# Side-chain replacements in a minibinder for archaeal ribosomal protein uS8

The target is the archaeal small ribosomal subunit protein uS8.

Target sequence: MTIITLNDALSTIKNYEVLGKEGCAIRPSSKLLIEVLKIFQKNNYIGDFEVIETVPGGEIKINLAHRINNCGVVKPRFYAKNNALMQWEMRYLPSMNFGLLVISTSKGIMTHKEAKENNLGGTLLAYIY

Starting binder sequence: PLFFDATSEFIRENGPDYPAFAAFVRRYARENPENIGDHVKRRIRFNAEMFGGDAEELMKELQ

The predicted pose of the binder on its target:
């Protein structure tokens, strides 16, 4: 369920970016989605977002910045050893140092660069560029 | 074609190559002038900057 929810959310964000919309609303929210969006925001792919908890399942309102060229989930979910992260970067990103992969590690959800710096492997979740 | 899709394809094929990107943008604008709205211009400026190019020079060419 969580991977399906993440896939639906990223597909919606991409579709709104294609249309040039200024904002996007995602339902339901999840801890996983929120952590992925924090990474997107920190890396300037999106603007601010707000988690709205007034309804069951929650809602996230996202300000779009027209800075996403593509994004999606990694299917299937692969575990990547630290020393294999470059191979996965080459597979999902158009070039070295362009874009990022989101990885679930034992120390939390982070970028592939952060995981490499901390000698961590993890499960590949998403890409964006 | 929509600019988003054309740009996504360009980036997949060429990576962050600014001279190629500038050439792609000029051709797209020539062939699809009605599609060059505000959000497209902001996307072009951002990508030009990310690719290490002269975004202001390129934006002047788009009128």
């Amino acid at each position: 369920m969580t991977i399906i929810t993440l896939n639906d959310a990223l597909s919606t964000i991409k579709n709104y970016e294609v249309l040039g919309k200024e904002g996007c609303a995602i339902r339901p929210s999840s801890k996983l989605l929120i952590e992925v969006l924090k990474i997107f925001q920190k890396n300037n792919y999106i603007g601010d977002f707000e988690v709205i908890e007034t309804v069951p399942g929650g809602e996230i309102k996202i300000n779009l910045a027209h800075r996403i060229n593509n994004c999606g989930v990694v299917k299937p979910r692969f575990y990547a050893k630290n020393n294999a992260l470059m191979q996965w970067e080459m597979r999902y990103l158009p070039s070295m140092n362009f874009g990022l992969l989101v990885i679930s590690t034992s120390k939390g959800i982070m970028t592939h660069k952060e995981a490499k710096e901390n000698n961590l492997g993890g499960t590949l979740l998403a890409y964006i560029y | 074609p929509l600019f988003f899709d054309a740009t996504s394809e360009f980036i997949r094929e060429n990576g962050p190559d600014y001279p190629a990107f500038a050439a792609f943008v000029r051709r797209y604008a020539r062939e699809n002038p009605e599609n060059i709205g505000d959000h497209v211009k902001r996307r072009i400026r951002f990508n030009a900057e990310m690719f290490g190019g002269d975004a202001e020079e390129l934006m002047k060419e788009l009128q």

Every structure and every effect on binding described here is a computer prediction, not a measurement.

## 1. H39K+R42H+R43Y+F51R

With H39K+R42H+R43Y+F51R in the binder, predicted binding is much weaker than for the starting design, which remains the incumbent. In the original helix 3, H39 rests against target G20 and H66, while R42 and R43 form salt bridges with target E22 and E17. Binder F51 lies on target F98. The variant has no reliable pose, plausibly because it gives up both bridging arginines and puts a charge into an aromatic contact.

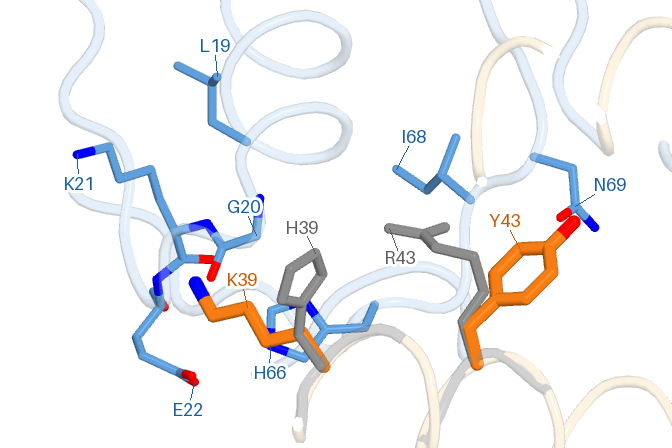
R43Y and H39K, overlaid on the earlier pose near target G20, E22, H66 and I68, with old side chains gray, new ones orange and target residues blue. Only one of the repeated predictions is pictured each time, with dashes for its possible hydrogen bonds; the discussion ignores those that don't recur across predictions.

## 2. H39M+R42E

H39M+R42E weakens predicted binding and is dropped. Binder R42 pairs with target E22 and hydrogen-bonds to H66, so a glutamate here would face a like charge. Repulsion is a reasonable guess, but the pose is uncertain and H39 changes too.

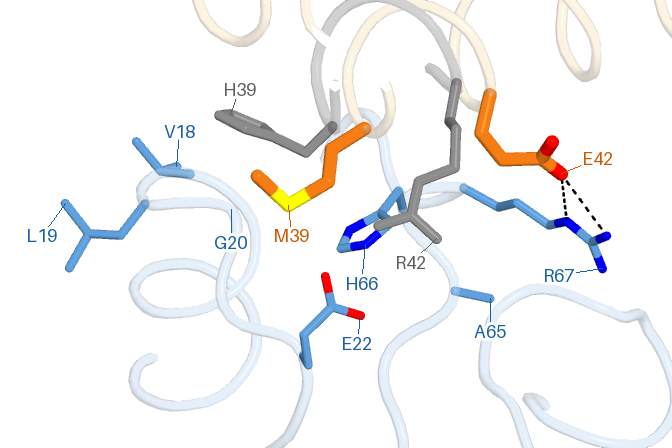
H39M and R42E near target G20, E22 and H66.

## 3. L2G+R43L

Predicted binding is weaker with L2G+R43L, and the incumbent stands. Binder L2 only grazes target V18, whereas R43 supplies a salt bridge to E17 and hydrogen bonds to the backbone of E17 and I68. A leucine side chain can form none of these, which may explain why no dependable pose emerges.

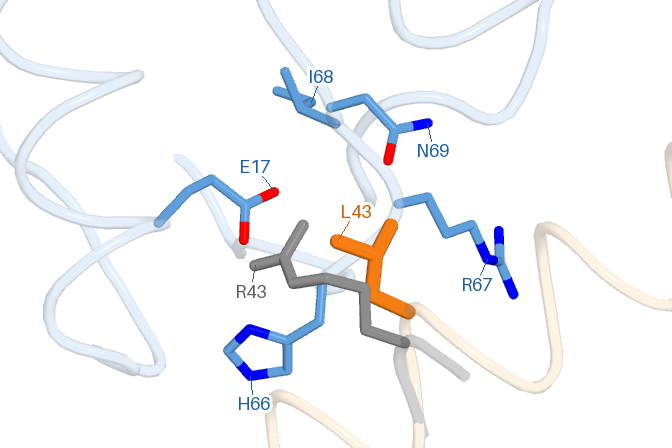
R43L near target E17, H66 and I68.

## 4. L2M+F4M

L2M+F4M gives stronger predicted binding and becomes the incumbent. In the binder's N-terminal loop, M2 settles against target V18 and L19. In helix 1, M4 keeps the phenylalanine's contacts with target E17, V18 and N69, exchanging K14 for I68. Flexible, unbranched side chains may follow this surface more closely, though the credit belongs to the pair.

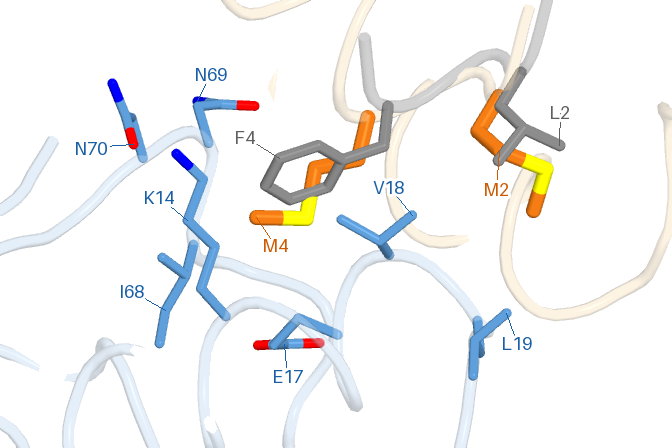
F4M and L2M with target E17, V18, L19, I68 and N69.

## 5. I11S+R42Y+N47G+M50D

Under I11S+R42Y+N47G+M50D, predicted binding is far weaker, so none of these replacements is kept. Binder I11 sits among target N69, P94, F98 and Y129, and M50 also touches F98. Both become small and polar, while the R42 salt bridge and the hydrogen bond from N47 to target N69 lose their binder partners. Any of these changes could account for the unresolved pose.

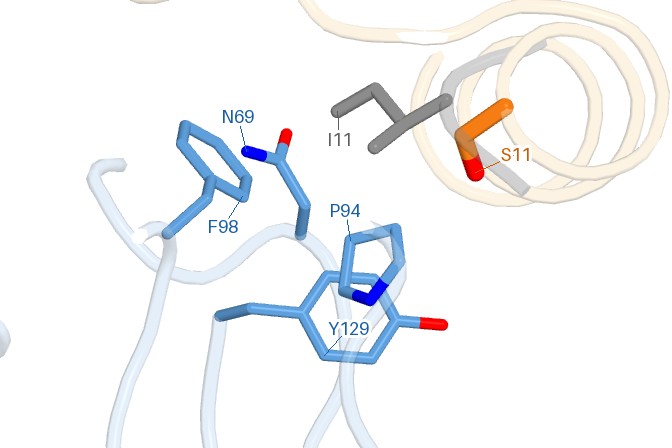
I11S, overlaid on the earlier pose beside target N69, P94, F98 and Y129.

## 6. I11L

I11L strengthens predicted binding, and this design takes over as the incumbent. Leucine meets the same target residues as isoleucine: N69, P94, F98 and Y129. Nearby, binder S8 gains a hydrogen bond to Y129. Moving the side-chain branch one carbon outward may seat helix 1 better on this largely nonpolar patch.

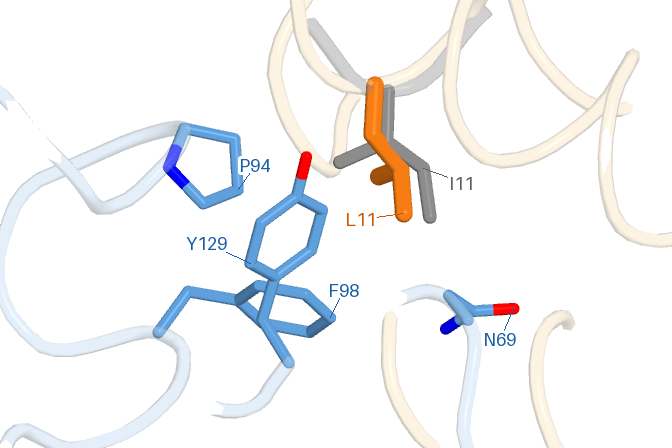
I11L among target N69, P94, F98 and Y129.

## 7. L11I+N47D

Predicted binding becomes much weaker with L11I+N47D, which is set aside. The first replacement undoes the preceding gain. The second puts a negative charge on binder N47, now only lightly in contact with target N69. Earlier designs hold a pose with isoleucine and this one has no trustworthy pose, so the aspartate probably contributes.

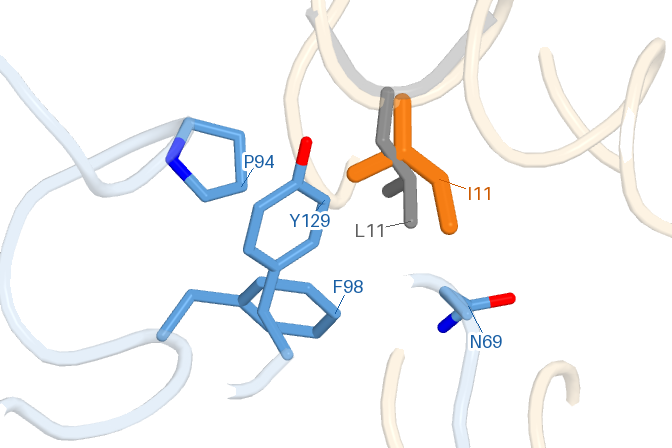
L11I near target N69, P94, F98 and Y129.

## 8. L11I+D38P

L11I+D38P yields weaker predicted binding and leaves the incumbent in place. Binder I11 still meets target N69, P94 and F98, but loses Y129, as does S8. This fits a preference for leucine. Binder position 38 makes no lasting target contact in either form, although proline could disturb helix 3.

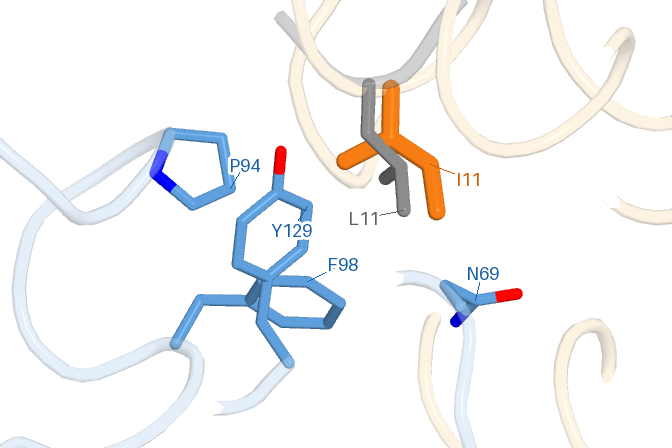
L11I with target N69, P94, F98 and Y129.

## 9. L11R+P16L

For L11R+P16L, predicted binding is far weaker, and the pair is discarded. Binder L11 and the loop residue P16 both lean on target F98. Arginine brings charge to a mostly nonpolar site, and removing proline may loosen the loop. With the pose in doubt, both explanations are tentative.

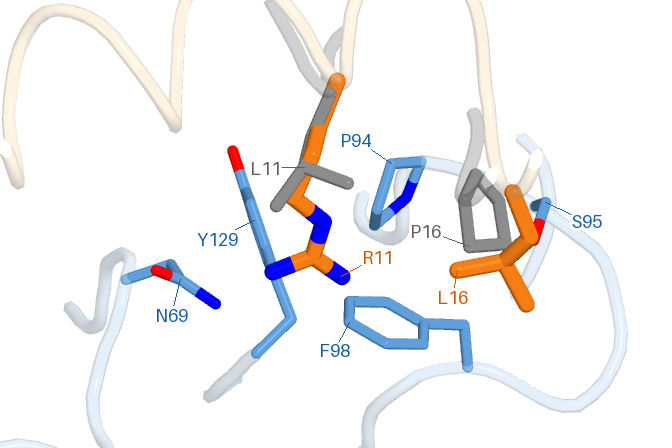
L11R and P16L, overlaid on the earlier pose near target P94, F98 and Y129.

## 10. F46W

F46W makes predicted binding much weaker, and the incumbent keeps its phenylalanine. Binder F46, in helix 3, lies against target R67. Tryptophan can also stack on arginine, yet this design cannot be placed with confidence. The contacts do not reveal why.

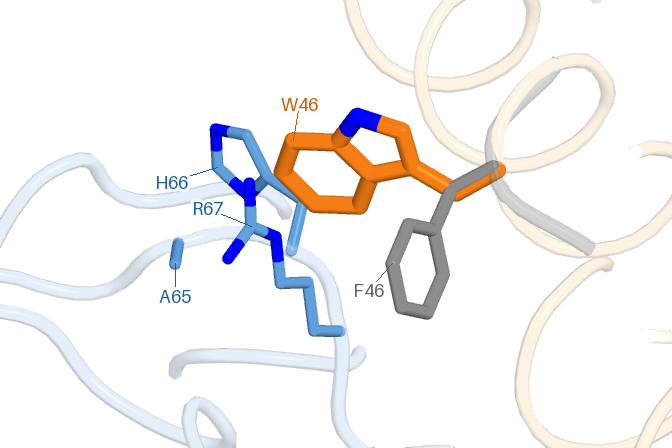
F46W, overlaid on the earlier pose near target H66 and R67.

## 11. M4F+H39S+F46Y+F51A

With M4F+H39S+F46Y+F51A, predicted binding is much weaker and nothing is carried forward. Binder F4 trades target I68 for K14, S39 keeps H66 but loses G20, and A51 no longer reaches F98. Binder Y46 preserves the contact with R67, while the S8 hydrogen bond to target Y129 disappears. Thinner packing at several sites probably adds up.

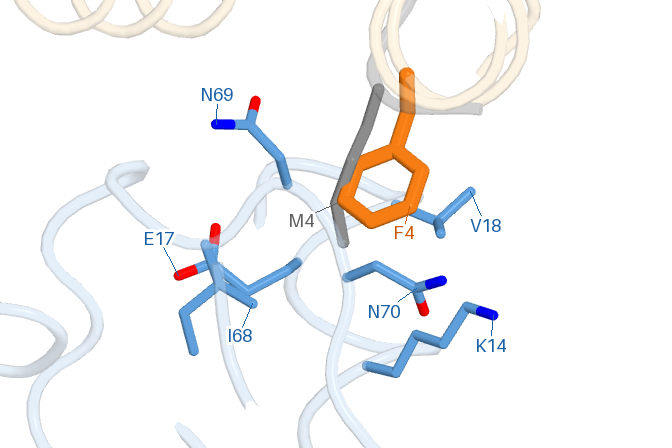
M4F beside target K14, E17, V18, I68 and N69.

## 12. M4D+N47L

M4D+N47L leads to far weaker predicted binding and is not retained. Aspartate replaces a methionine that lies against target V18 and I68, putting a negative charge near E17. Leucine removes the binder's amide beside target N69. Both look like chemical mismatches, but there is no credible pose in which to check them.

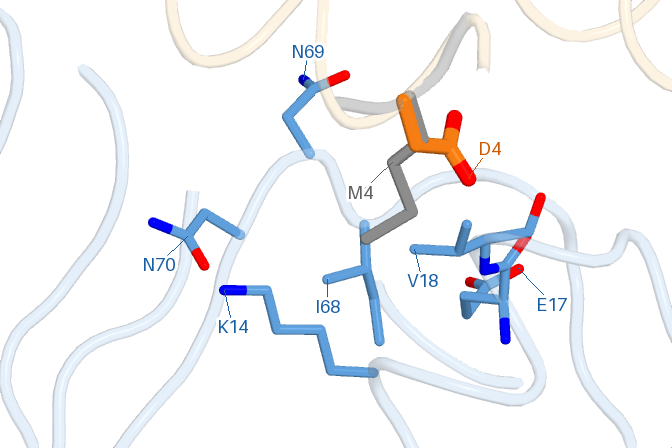
M4D, overlaid on the earlier pose near target E17, V18, I68 and N69.

## 13. H39L

Predicted binding is weaker for H39L, so histidine stays. Leucine covers the same target residues, G20 and H66, but binder R42 loses its hydrogen bond to H66, and M50 picks up a contact with target F98. The histidine may help to arrange the neighboring polar interactions as well as fill space.

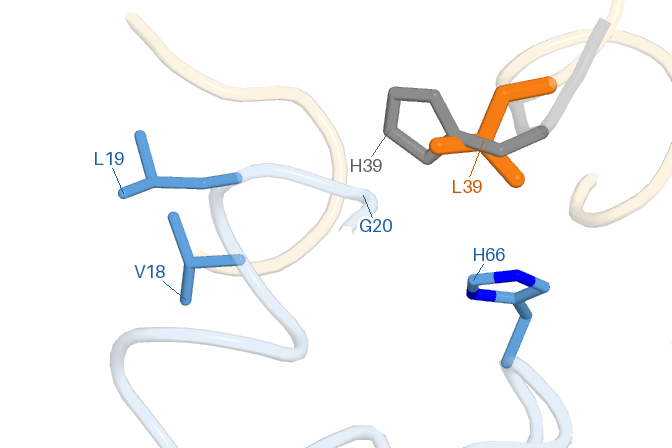
H39L beside target G20 and H66.

## 14. R12M+F46W

R12M+F46W produces stronger predicted binding and is the new incumbent. Binder R12, in helix 1, only brushes target P94 and Y129; methionine packs against both and reaches L93, plausibly extending the nonpolar contact around L11. Binder W46 lies on target R67, as F46 did. Because F46W alone is unfavorable, the gain presumably depends on M12, by itself or in concert with the tryptophan.

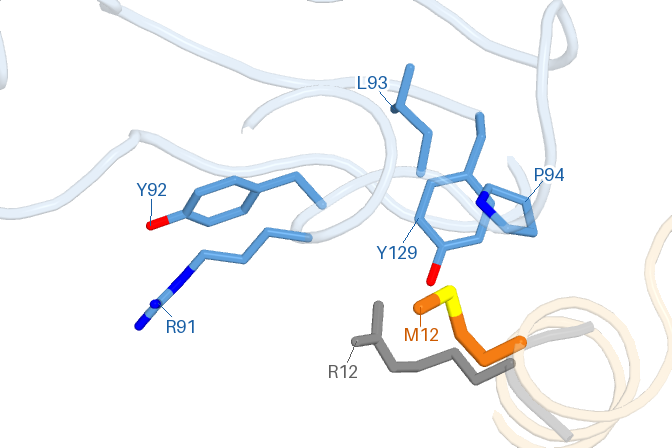
R12M near target L93, P94 and Y129.

## 15. M2S+S8A

After M2S+S8A, predicted binding is much weaker, and the incumbent is unchanged. Binder S2 loses the methionine's contact with target V18. Binder S8 hydrogen-bonds to target N70 and Y129, whereas alanine merely rests against Y129. Binder H39 also parts from target H66. The two replacements' shares in the loss cannot be separated.

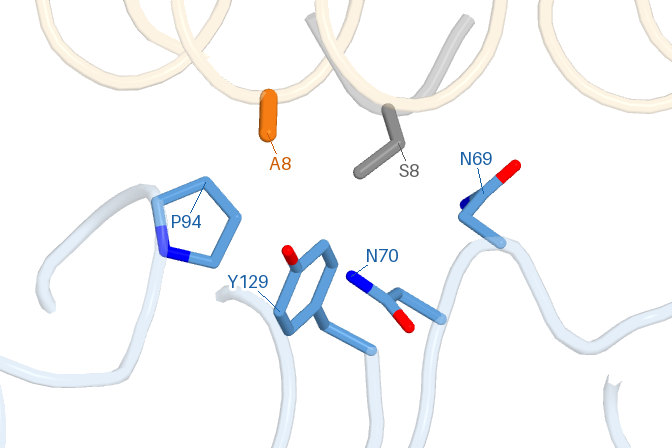
S8A near target N70 and Y129.

## 16. S8A+N35L

S8A+N35L also gives far weaker predicted binding and is abandoned. Alanine again removes the hydroxyl that bonds to target N70 and Y129. Binder N35 has no persistent target contact, but asparagine often supports turns, so leucine might alter its loop. The pose is too uncertain to assign a cause.

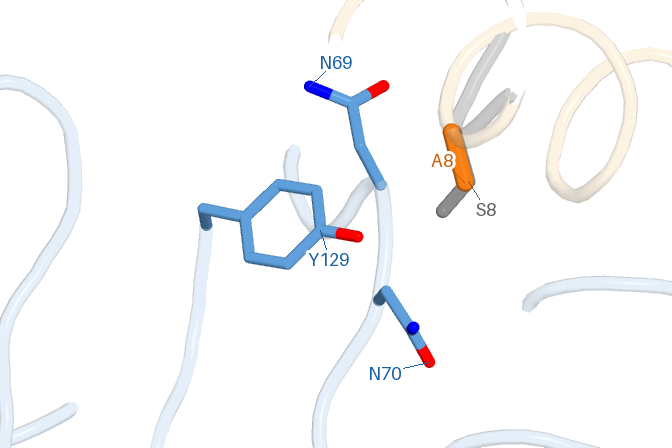
S8A, overlaid on the earlier pose near target N69, N70 and Y129.

## 17. M2Y+D5E+S8A+E56D

Predicted binding is stronger with M2Y+D5E+S8A+E56D, and all four replacements enter the incumbent. Binder Y2 spans target V18 and L19, where M2 by now reaches only V18. The longer E5 turns a glancing contact with V18 into packing. Binder A8 only skims target N69, N70 and Y129, and position 56, in helix 4, remains without a stable contact.

The serine's hydrogen bonds are therefore dispensable in this setting. Fuller coverage of target V18 and L19 may compensate for them, though no replacement is isolated.

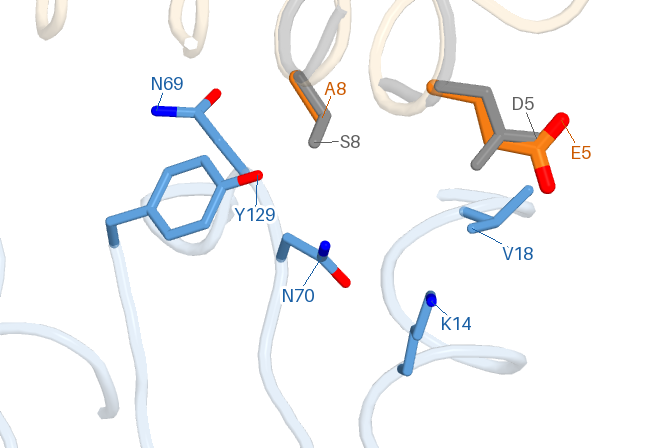
S8A and D5E near target V18, N69, N70 and Y129.

## 18. M4F

M4F results in much weaker predicted binding, so methionine is retained. Phenylalanine keeps target E17, V18, I68 and N69 and adds K14. However, binder Y2 comes away from V18 and L19, and E5 from V18. The rigid ring seems to gain contact at its neighbors' expense, which supports a role for methionine in the gain of design 4.

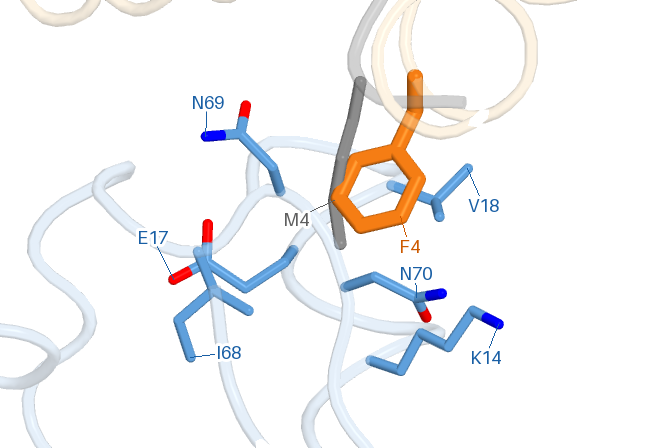
M4F among target K14, E17, V18, I68 and N69.

## 19. H39Y

With H39Y, predicted binding is weaker and the incumbent holds. Tyrosine keeps target G20 and H66 and adds a hydrogen bond to the E17 backbone. Binder R43 loses its own bond to that backbone, bonding instead to target N69 and the H66 backbone, while W46 leaves target N44. As with leucine, replacing the histidine appears to unsettle an adjacent arginine.

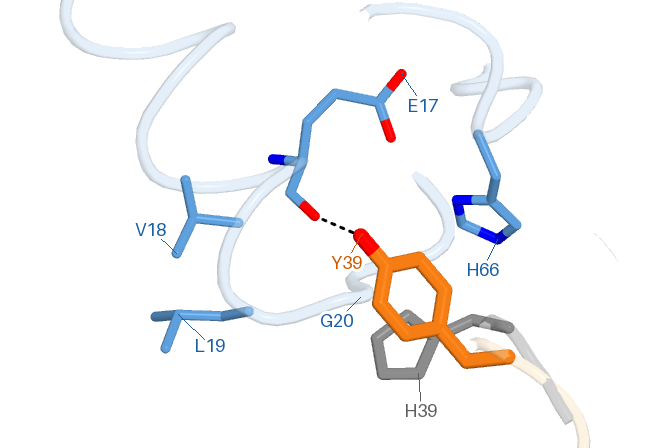
H39Y near target E17, G20 and H66.

## What the target favors

The best design overall is design 17, with a confidently modelled interface and much stronger predicted binding than the start. It differs from the start by L2Y+F4M+D5E+S8A+I11L+R12M+F46W+E56D.

Final binder sequence: PYFMEATAEFLMENGPDYPAFAAFVRRYARENPENIGDHVKRRIRWNAEMFGGDADELMKELQ

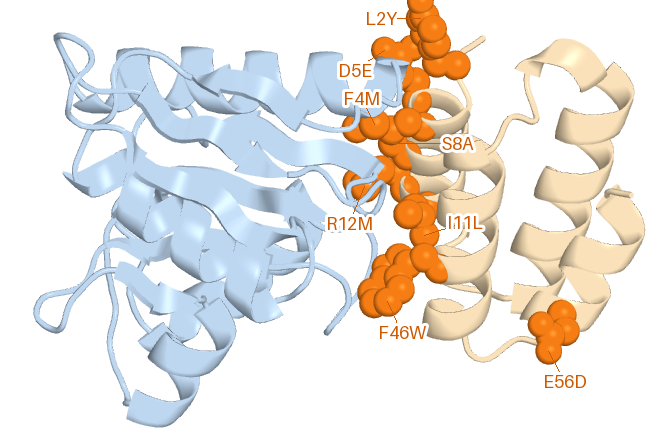
The final complex, with the target pale blue, the binder pale orange and side chains that differ from the start as orange spheres.

At the binder's N-terminal end, the predictions favor close packing over target V18 and L19. A large side chain at position 2 and E5 provide it, alongside a flexible methionine at position 4 that also reaches target I68. Around target P94, F98 and Y129, they favor nonpolar side chains: leucine rather than isoleucine at binder position 11 and methionine at 12, with P16 and F51 against F98.

On helix 3, the predictions favor keeping R42 and R43 opposite target E22 and E17, histidine at 39 beside target H66, and N47 as a hydrogen-bond partner for target N69. Of these, only position 39 is tested alone. Binder position 46 presents an aromatic ring to target R67, but tryptophan there, like alanine at 8, is favored only in combination with other replacements.

The predictions argue against phenylalanine at binder position 4 and leucine or tyrosine at 39. On the less direct evidence of combined replacements, they also disfavor removing the paired arginines, or putting charged or very small side chains at the binder's nonpolar contacts. An added contact is worth having only when weighed against the neighboring contacts it displaces.